# A nanobody against E. coli putative allophanate hydrolase subunit 1

An arginine on a helix of putative allophanate hydrolase subunit 1 from Escherichia coli offers a binder both a charged tip to pair with and an aliphatic stem to lean on. Beside it lies a patch of leucines and valines, spread over the helix and neighbouring strands.

Target sequence, possibly only part of the protein: MQRARCYLIGETAVVLELEPPVTLASQKRIWRLAQRLVDMPNVVEAIPGMNNITVIYVILSRWRWMP

Starting nanobody: QVQLQESGGGLVQPGGSLRLSCAASGFTLSDYIMYWVRQAPEKGLEWVSTISDDGKNIYYKDSVKGRFTVSRDNAKNTLYLQMNSLKPEDAAQYYCAKLALYYDYDSDDVGLSDYRGQGTQVTVSS

Folding the sequences together gives this model.
């Protein structure tokens, strides 16, 4: 099972980073994954970048359904 | 089997100190973003602190900055919250949590999830 890297960049912001190189195919994948992430619980925004997605999520207020 | 077990809570006077522990099993703590949250009776969850997987970025809620310190011991797979200068408003059930943002190339599965332990109670009274 091969997983992409993620890392914290703010209080409620994490980055999902794909392996290089940056290609048209990887850019299309980034946009598709951003669309799927933005539809998930606790995700406020999913912002595609060159080879990554910045995910803004909610843990700071009324999250009652987190496991 | 992933487990988080919080401990170290108790009764303390205002101005006192406690160190909470969060023992992780079934995963390597330093591979994940971890955070502390708390919940007072009949209140929602309140974020307290977050630590990056490599330990280089640590964020605190403004009201606990300078009083609380997150640390971890990778050899013991344990996260700590040192709480100093405790106030009555800090009384709560404290939870540590694992944040999992992931993408699996083989399955094309992407997600954001977290997992919390059972919590440990901190009571602050005169």
């Amino acid at each position: 099972m091969q997983r992409a890297r993620c890392y914290l960049i703010g209080e409620t912001a994490v980055v999902l980073e794909l392996e290089p190189p940056v290609t048209l195919a990887s850019q299309k994948r980034i946009w598709r994954l951003a669309q799927r992430l933005v539809d998930m619980p606790n995700v406020v925004e999913a912002i595609p970048g060159m080879n990554n997605i910045t995910v803004i999520y909610v843990i700071l207020s009324r999250w009652r359904w987190m496991p | 089997q992933v487990q988080l077990q919080e401990s170290g809570g108790g009764l303390v006077q205002p101005g006192g100190s406690l160190r909470l522990s969060c023992a992780a099993s079934g995963f390597t703590l330093s591979d994940y973003i971890m955070y502390w949250v708390r919940q007072a009776p009949e209140k929602g969850l309140e974020w307290v602190s977050t630590i990056s997987d490599d330990g280089k970025n640590i964020y605190y809620k403004d009201s606990v900055k300078g009083r609380f310190t997150v640390s971890r011991d990778n050899a013991k797979n344990t996260l700590y919250l040192q709480m100093n200068s405790l106030k009555p408003e800090d009384a709560a059930q404290y939870y540590c949590a694992k944040l999992a943002l992931y993408y699996d190339y083989d399955s094309d599965d992407v997600g954001l999830s977290d997992y919390r332990g059972q919590g440990t109670q901190v009571t602050v009274s005169s």

Numbering runs sequentially along each chain and follows no antibody scheme. Every structure here is predicted, and every binding outcome is inferred from those models without measurement.

In the starting model, that arginine, Arg36, meets Asp108 and Val110 of the binder's CDR3. The same loop lays Leu101 and Tyr103 on the hydrophobic patch, while CDR1 and CDR2 gather around target Leu8.

## The CDR3 flank and the CDR2 edge

The first mutant, Y115F, removes the hydroxyl from a CDR3 tyrosine that only grazes target Pro67. Predicted binding is unchanged, and the starting design stays. Phe115 finds no lasting partner, so the hydroxyl probably matters little here.

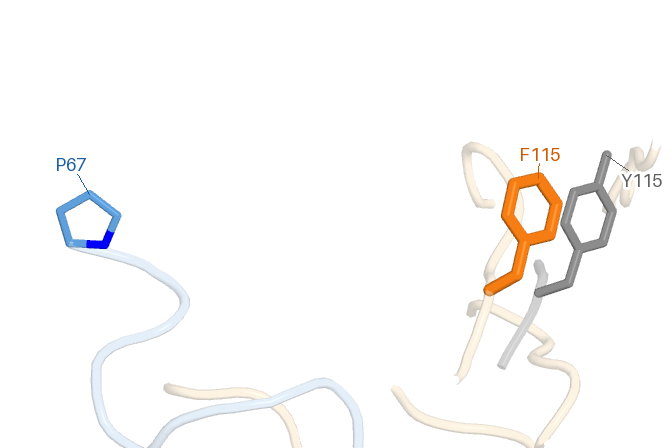
Y115F beside target Pro67, with the old side chain gray, the new one orange and target residues blue. Here and below, any dashes link polar atoms that lie close in one sampled model; the text counts only contacts that most of the models share.

D53Q replaces a CDR2 aspartate in marginal contact with target Cys6. The mutation is predicted to improve binding and is carried forward. Gln53 hydrogen-bonds to the Cys6 backbone, plausibly because glutamine reaches farther and carries a donor group that aspartate lacks.

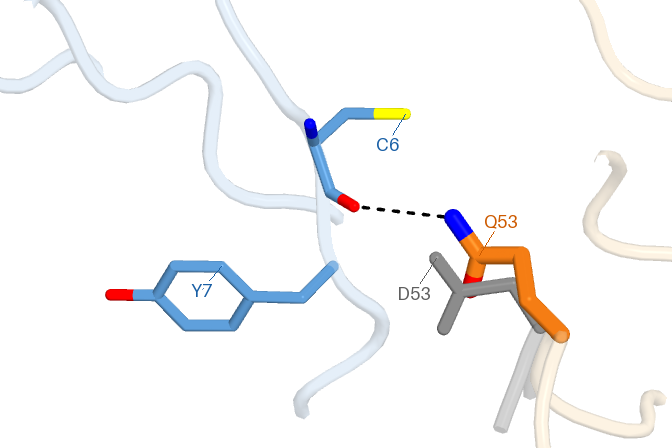
D53Q with target Cys6 and Tyr7.

S107D puts a charge on a CDR3 position where serine has no stable target contact. Predicted binding is sharply reduced. Asp107 also lacks a partner, and although some contacts appear elsewhere, binder Ile33, Leu101 and Tyr102 let go of target Tyr7, Val55 and Arg3, respectively. Another carboxylate in an aspartate-rich stretch may distort the loop.

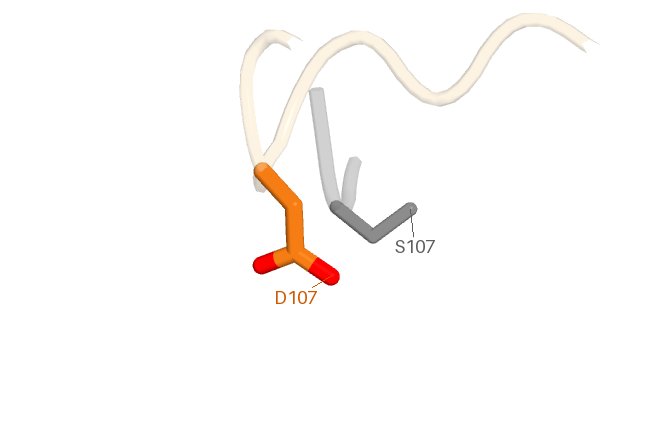
S107D, with no target residue near enough to draw.

Q53D/V110P/S113P alters three binder residues: Gln53 bonds to target Cys6, Val110 rests on target Leu33, Arg36 and Leu37, and Ser113 brushes target Arg64. Together they are predicted to impair binding severely, and no reliable complex emerges. Losing the glutamine and constraining CDR3 with two prolines could both contribute, but this mutant cannot separate them.

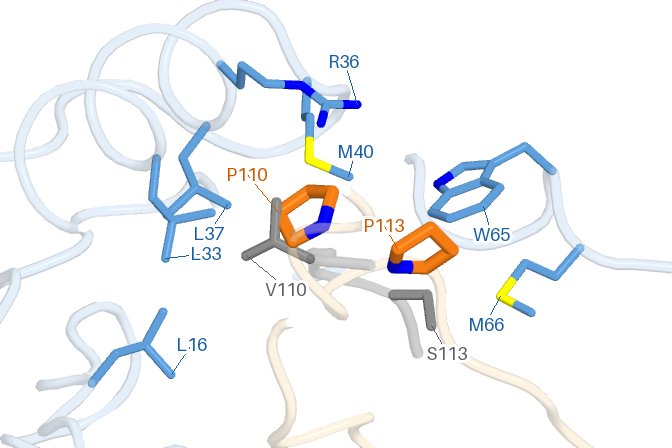
V110P and S113P with target residues including Leu33, Arg36, Leu37 and Trp65.

In CDR2, T50N changes a threonine lying against target Leu8. Predicted binding holds level, so Thr50 stays. Asn50 keeps that contact and adds hydrogen bonds to the backbone of target Gly10 and Glu11. These may only repay the cost of taking the amide out of water.

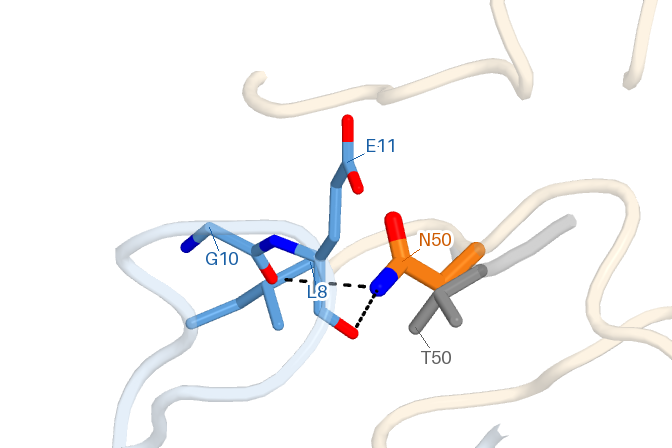
T50N with target Leu8, Gly10 and Glu11.

Binder Asn57 just reaches the same target Leu8, and N57T gives it a branched side chain. Predicted binding is improved, making D53Q/N57T the best design so far. Thr57 touches Leu8 just as lightly, so the contacts do not explain the gain.

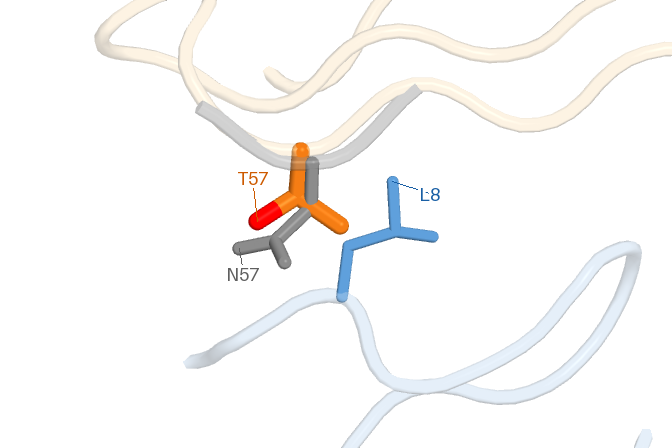
N57T next to target Leu8.

L112I moves the branch point of a CDR3 leucine that sits against target Asn42, Val43 and Tyr57. The result is no real change in predicted binding, and the mutation is not kept. Ile112 retains only Tyr57, which suggests that the other two contacts are dispensable.

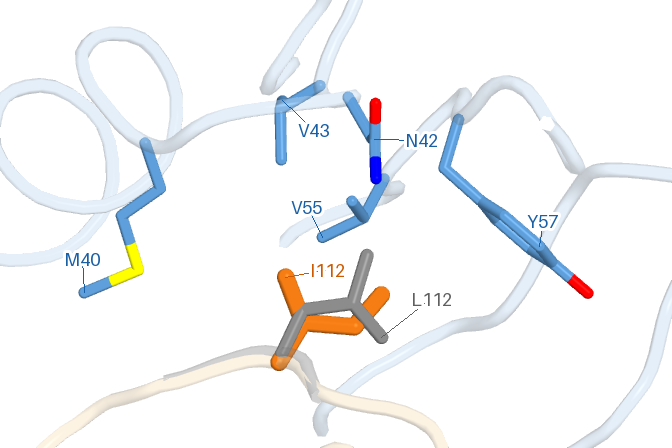
L112I among target Met40, Asn42, Val43, Val55 and Tyr57.

K56N removes the charge of a CDR2 lysine with no persistent target partner. Predicted binding stays about the same, and Lys56 remains. Asn56 is equally unengaged, as fits a position outside the interface.

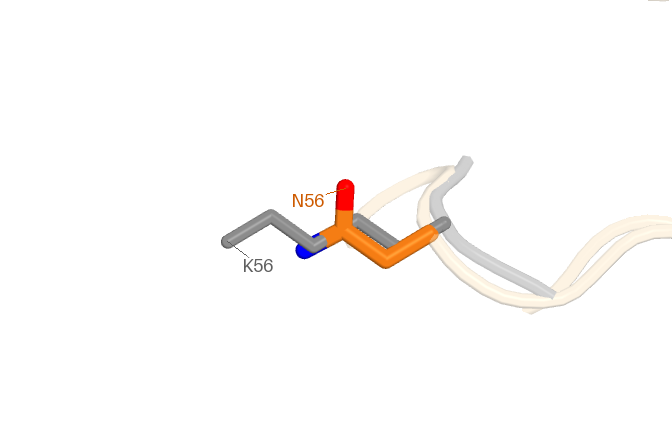
K56N, with no target residue within drawing range.

## CDR1 and the CDR3 core over the target's strands

I33P/Q53D/T57N replaces CDR1 Ile33, which covers target Leu8 and Val14, and reverts the CDR2 residues that bond to target Cys6 and skim Leu8. Predicted binding is greatly reduced, and the nanobody cannot be placed with confidence. The reversions undo two gains, so the proline's share is unclear from this mutant alone.

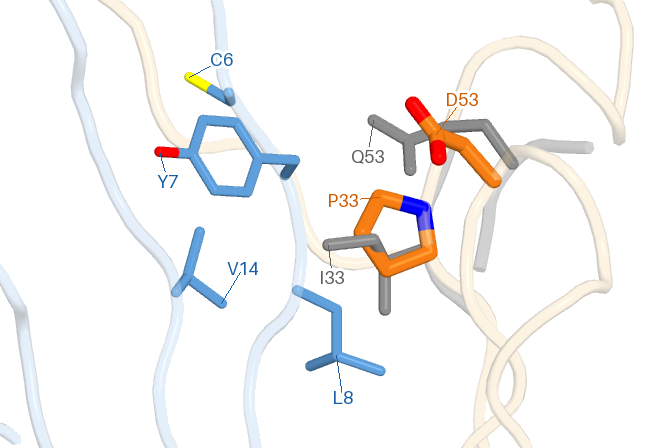
I33P and Q53D with target Cys6, Tyr7, Leu8 and Val14.

Y102S trims a CDR3 tyrosine that makes only glancing contact with target Arg3 and Leu16. It is predicted to impair binding strongly. Ser102 still grazes Leu16, but binder Tyr103 loses its backbone hydrogen bond to target Ala4, and binder Leu101 and Asp104 leave target Leu37 and Met1. The ring probably helps hold its neighbours in position.

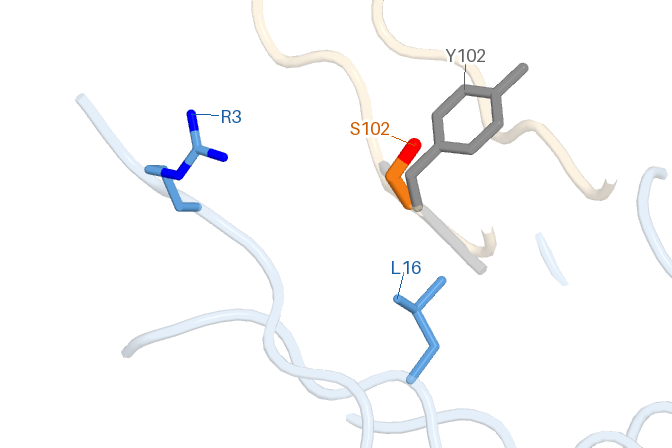
Y102S with target Arg3 and Leu16.

I33P now comes alone, removing the binder isoleucine from target Leu8 and Val14. Predicted binding is again much reduced, with no dependable docking, so the proline is enough to do the damage. It likely both gives up hydrophobic reach and disturbs the local backbone, since it has no amide hydrogen.

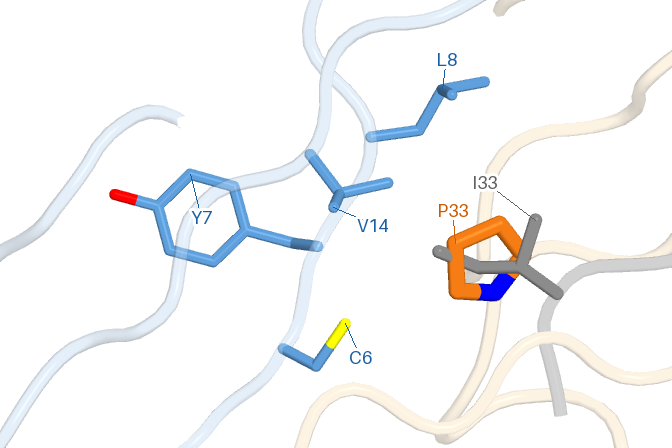
I33P facing target Cys6, Tyr7, Leu8 and Val14.

L101I/Y102D/Y105E changes three CDR3 residues. On the target, Leu101 contacts Cys6, Val14, Leu16, Leu37 and Val55, while Tyr102 brushes Arg3 and Leu16. Binder Tyr105 lies along target Gln2 to Ala4 and Leu18, bonding to the backbones of Gln2 and Glu19. The mutant is predicted to impair binding heavily. Ile101 keeps only Cys6, Val14 and Leu16, Asp102 has no steady partner, and Glu105 holds only Arg3, now with a salt bridge. Binder Tyr103 also loses its bond to target Ala4. Ion pairing seems a poor substitute for this packing, though no single mutation can be blamed.

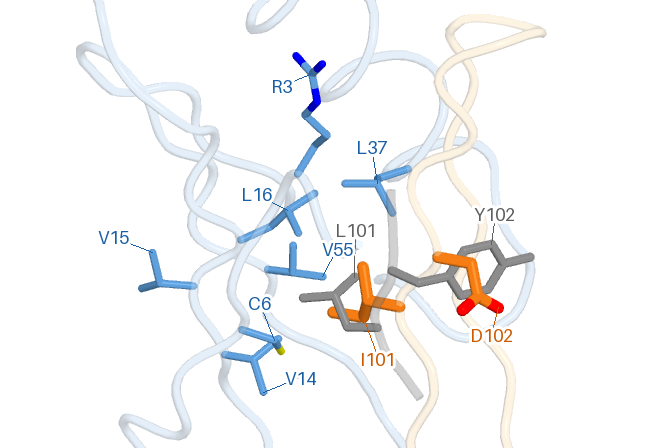
L101I and Y102D with target residues including Arg3, Cys6, Val14 and Leu16.

Y103N replaces the CDR3 tyrosine that pairs backbones with target Ala4, nestles against Leu16, Arg29 and Leu33, and hydrogen-bonds to Arg29. A large reduction in predicted binding follows, leaving no trustworthy pose. Asparagine is probably too short and polar to fill the ring's place between strand and helix.

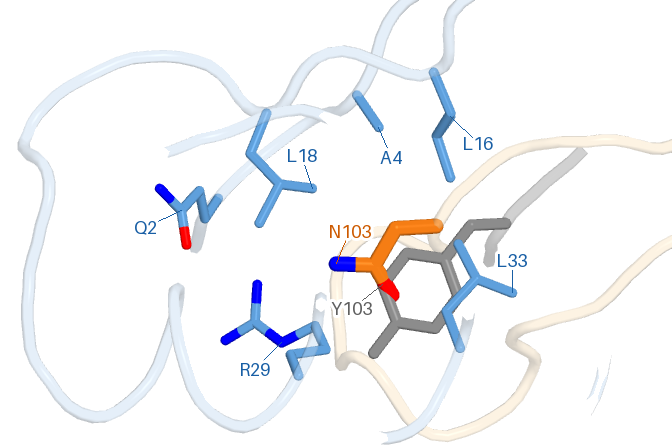
Y103N with target Gln2, Ala4, Leu16, Leu18, Arg29 and Leu33.

## The helix face and its surroundings

Y59T/D104S/L112R spans the interface. Binder Tyr59 lines target Leu8 to Glu11 and bonds to the Ile9 backbone, Asp104 touches target Met1 and Arg3, and Leu112 meets target Asn42, Val43 and Tyr57. Predicted binding is steeply reduced, and the model settles on no credible arrangement. The lost ring or a charge in largely nonpolar surroundings could be responsible, but none of the three mutations is isolated.

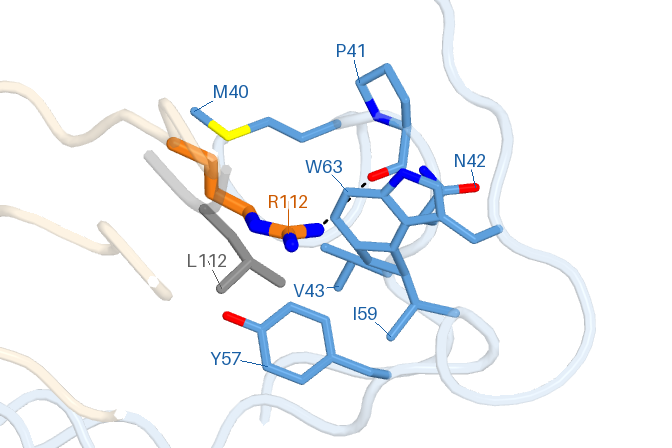
L112R with target residues including Met40, Asn42, Val43 and Tyr57.

G111Y adds a ring to a CDR3 glycine that lightly touches target Leu37 and Met40. Predicted binding is reduced. Tyr111 gains no stable contact, and despite new contacts elsewhere, binder Leu101 loses target Leu16 and Leu37 while Leu112 loses target Val43. Glycine's small size or flexibility may let the loop seat closely.

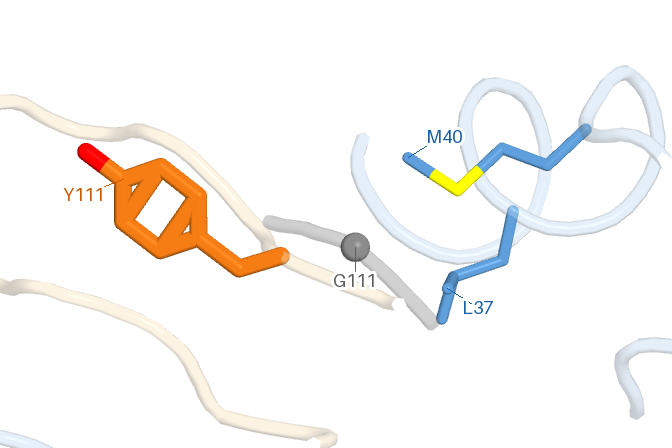
G111Y beside target Leu37 and Met40.

L29F/A100K/L112I changes two binder residues without steady target contacts, Leu29 in CDR1 and Ala100 in CDR3, plus the leucine on target Asn42, Val43 and Tyr57. The combination is predicted to improve binding and becomes the best design so far. Ile112 now lies against target Leu37, Met40, Val55 and Tyr57, binder Asp114 hydrogen-bonds to that tyrosine, and binder Leu99 reaches target Val14. Phe29 stays off the target, and Lys100 sits near the like charge of target Arg3. Because L112I alone is neutral, one or both of its companions seem necessary, perhaps to shift CDR3 onto more hydrophobic surface.

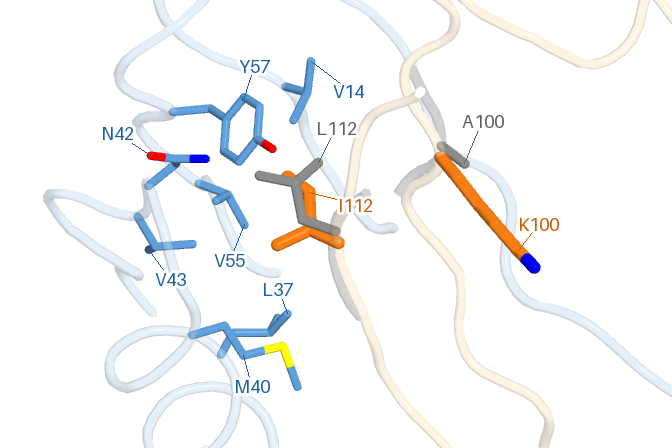
L112I and A100K with target residues including Val14, Leu37, Met40, Val55 and Tyr57.

V110P, made on this new background, replaces the binder valine resting on target Leu33, Arg36 and Leu37. It is predicted to impair binding substantially. Pro110 touches the same three residues, but binder Ile112 loses target Leu37 and Asp114 loses target Tyr57. The constrained backbone probably misplaces the residues that follow.

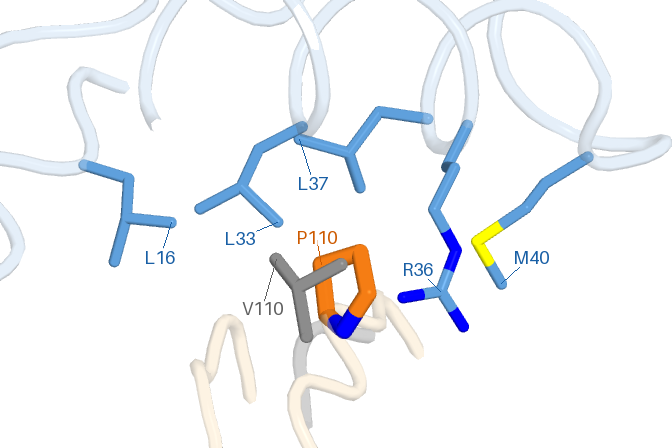
V110P with target Leu16, Leu33, Arg36, Leu37 and Met40.

I33V/L101F/Y103P changes binder Ile33, here on target Tyr7 and Leu8; Leu101, on target Cys6, Val14 and Leu16; and Tyr103, bonded to target Ala4 and Arg29. Predicted binding is drastically reduced, with no convincing complex. Proline cannot donate a backbone hydrogen bond and phenylalanine may crowd the strands, but the individual effects are unresolved.

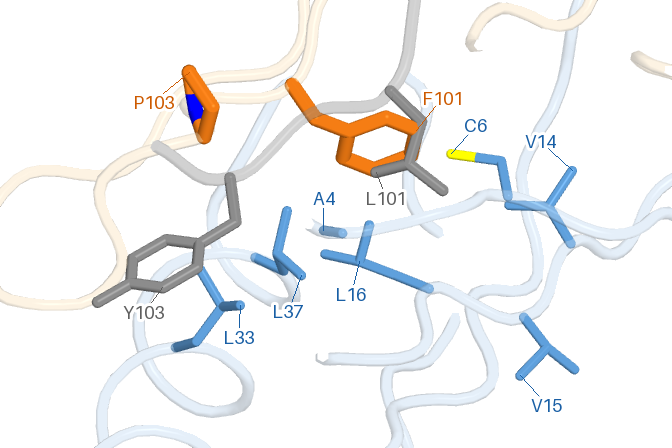
L101F and Y103P with target residues including Ala4, Cys6, Val14, Leu16 and Leu33.

## The whole interface

The best design overall carries L29F/D53Q/N57T/A100K/L112I. Its predicted binding is greatly improved over the start, and its interface is modelled with moderate confidence.

Final nanobody: QVQLQESGGGLVQPGGSLRLSCAASGFTFSDYIMYWVRQAPEKGLEWVSTISQDGKTIYYKDSVKGRFTVSRDNAKNTLYLQMNSLKPEDAAQYYCAKLKLYYDYDSDDVGISDYRGQGTQVTVSS

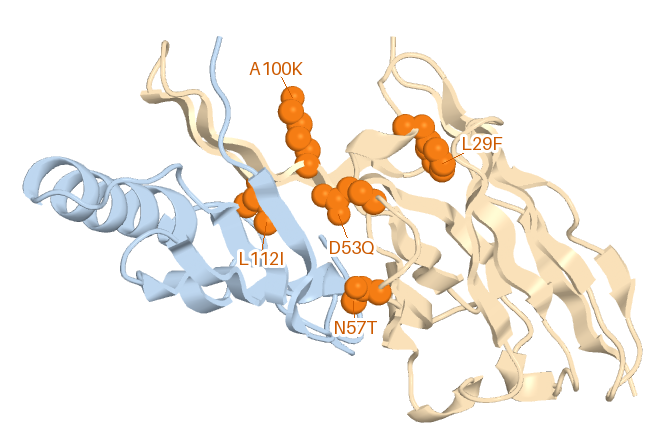
The final complex, with the target pale blue, the binder pale orange and side chains that differ from the start as orange spheres.

The predictions favor a binder whose CDR3 covers the hydrophobic patch, with an aromatic ring at 103 and backbone pairing to target Ala4. The best design keeps aliphatic side chains at 101, 110 and 112, Tyr105 along the target's N-terminus, Asp108 paired with target Arg32 and Arg36, and Asp114 bonded to target Tyr57, although the two aspartates are never varied. Along the target strand around Leu8, the preferred binder has isoleucine at 33, a glutamine at 53 that reaches the backbone, threonine at 57 and a retained tyrosine at 59.

Residues that hardly meet the target also count, as the models prefer the binder's Tyr102, Ser107 and Gly111 to the replacements tried. They disfavor proline at 33 or 110, small polar residues at 102 or 103, extra negative charge at 107 and bulk at 111. A new hydrogen bond or salt bridge is most promising when the existing CDR3 packing stays intact.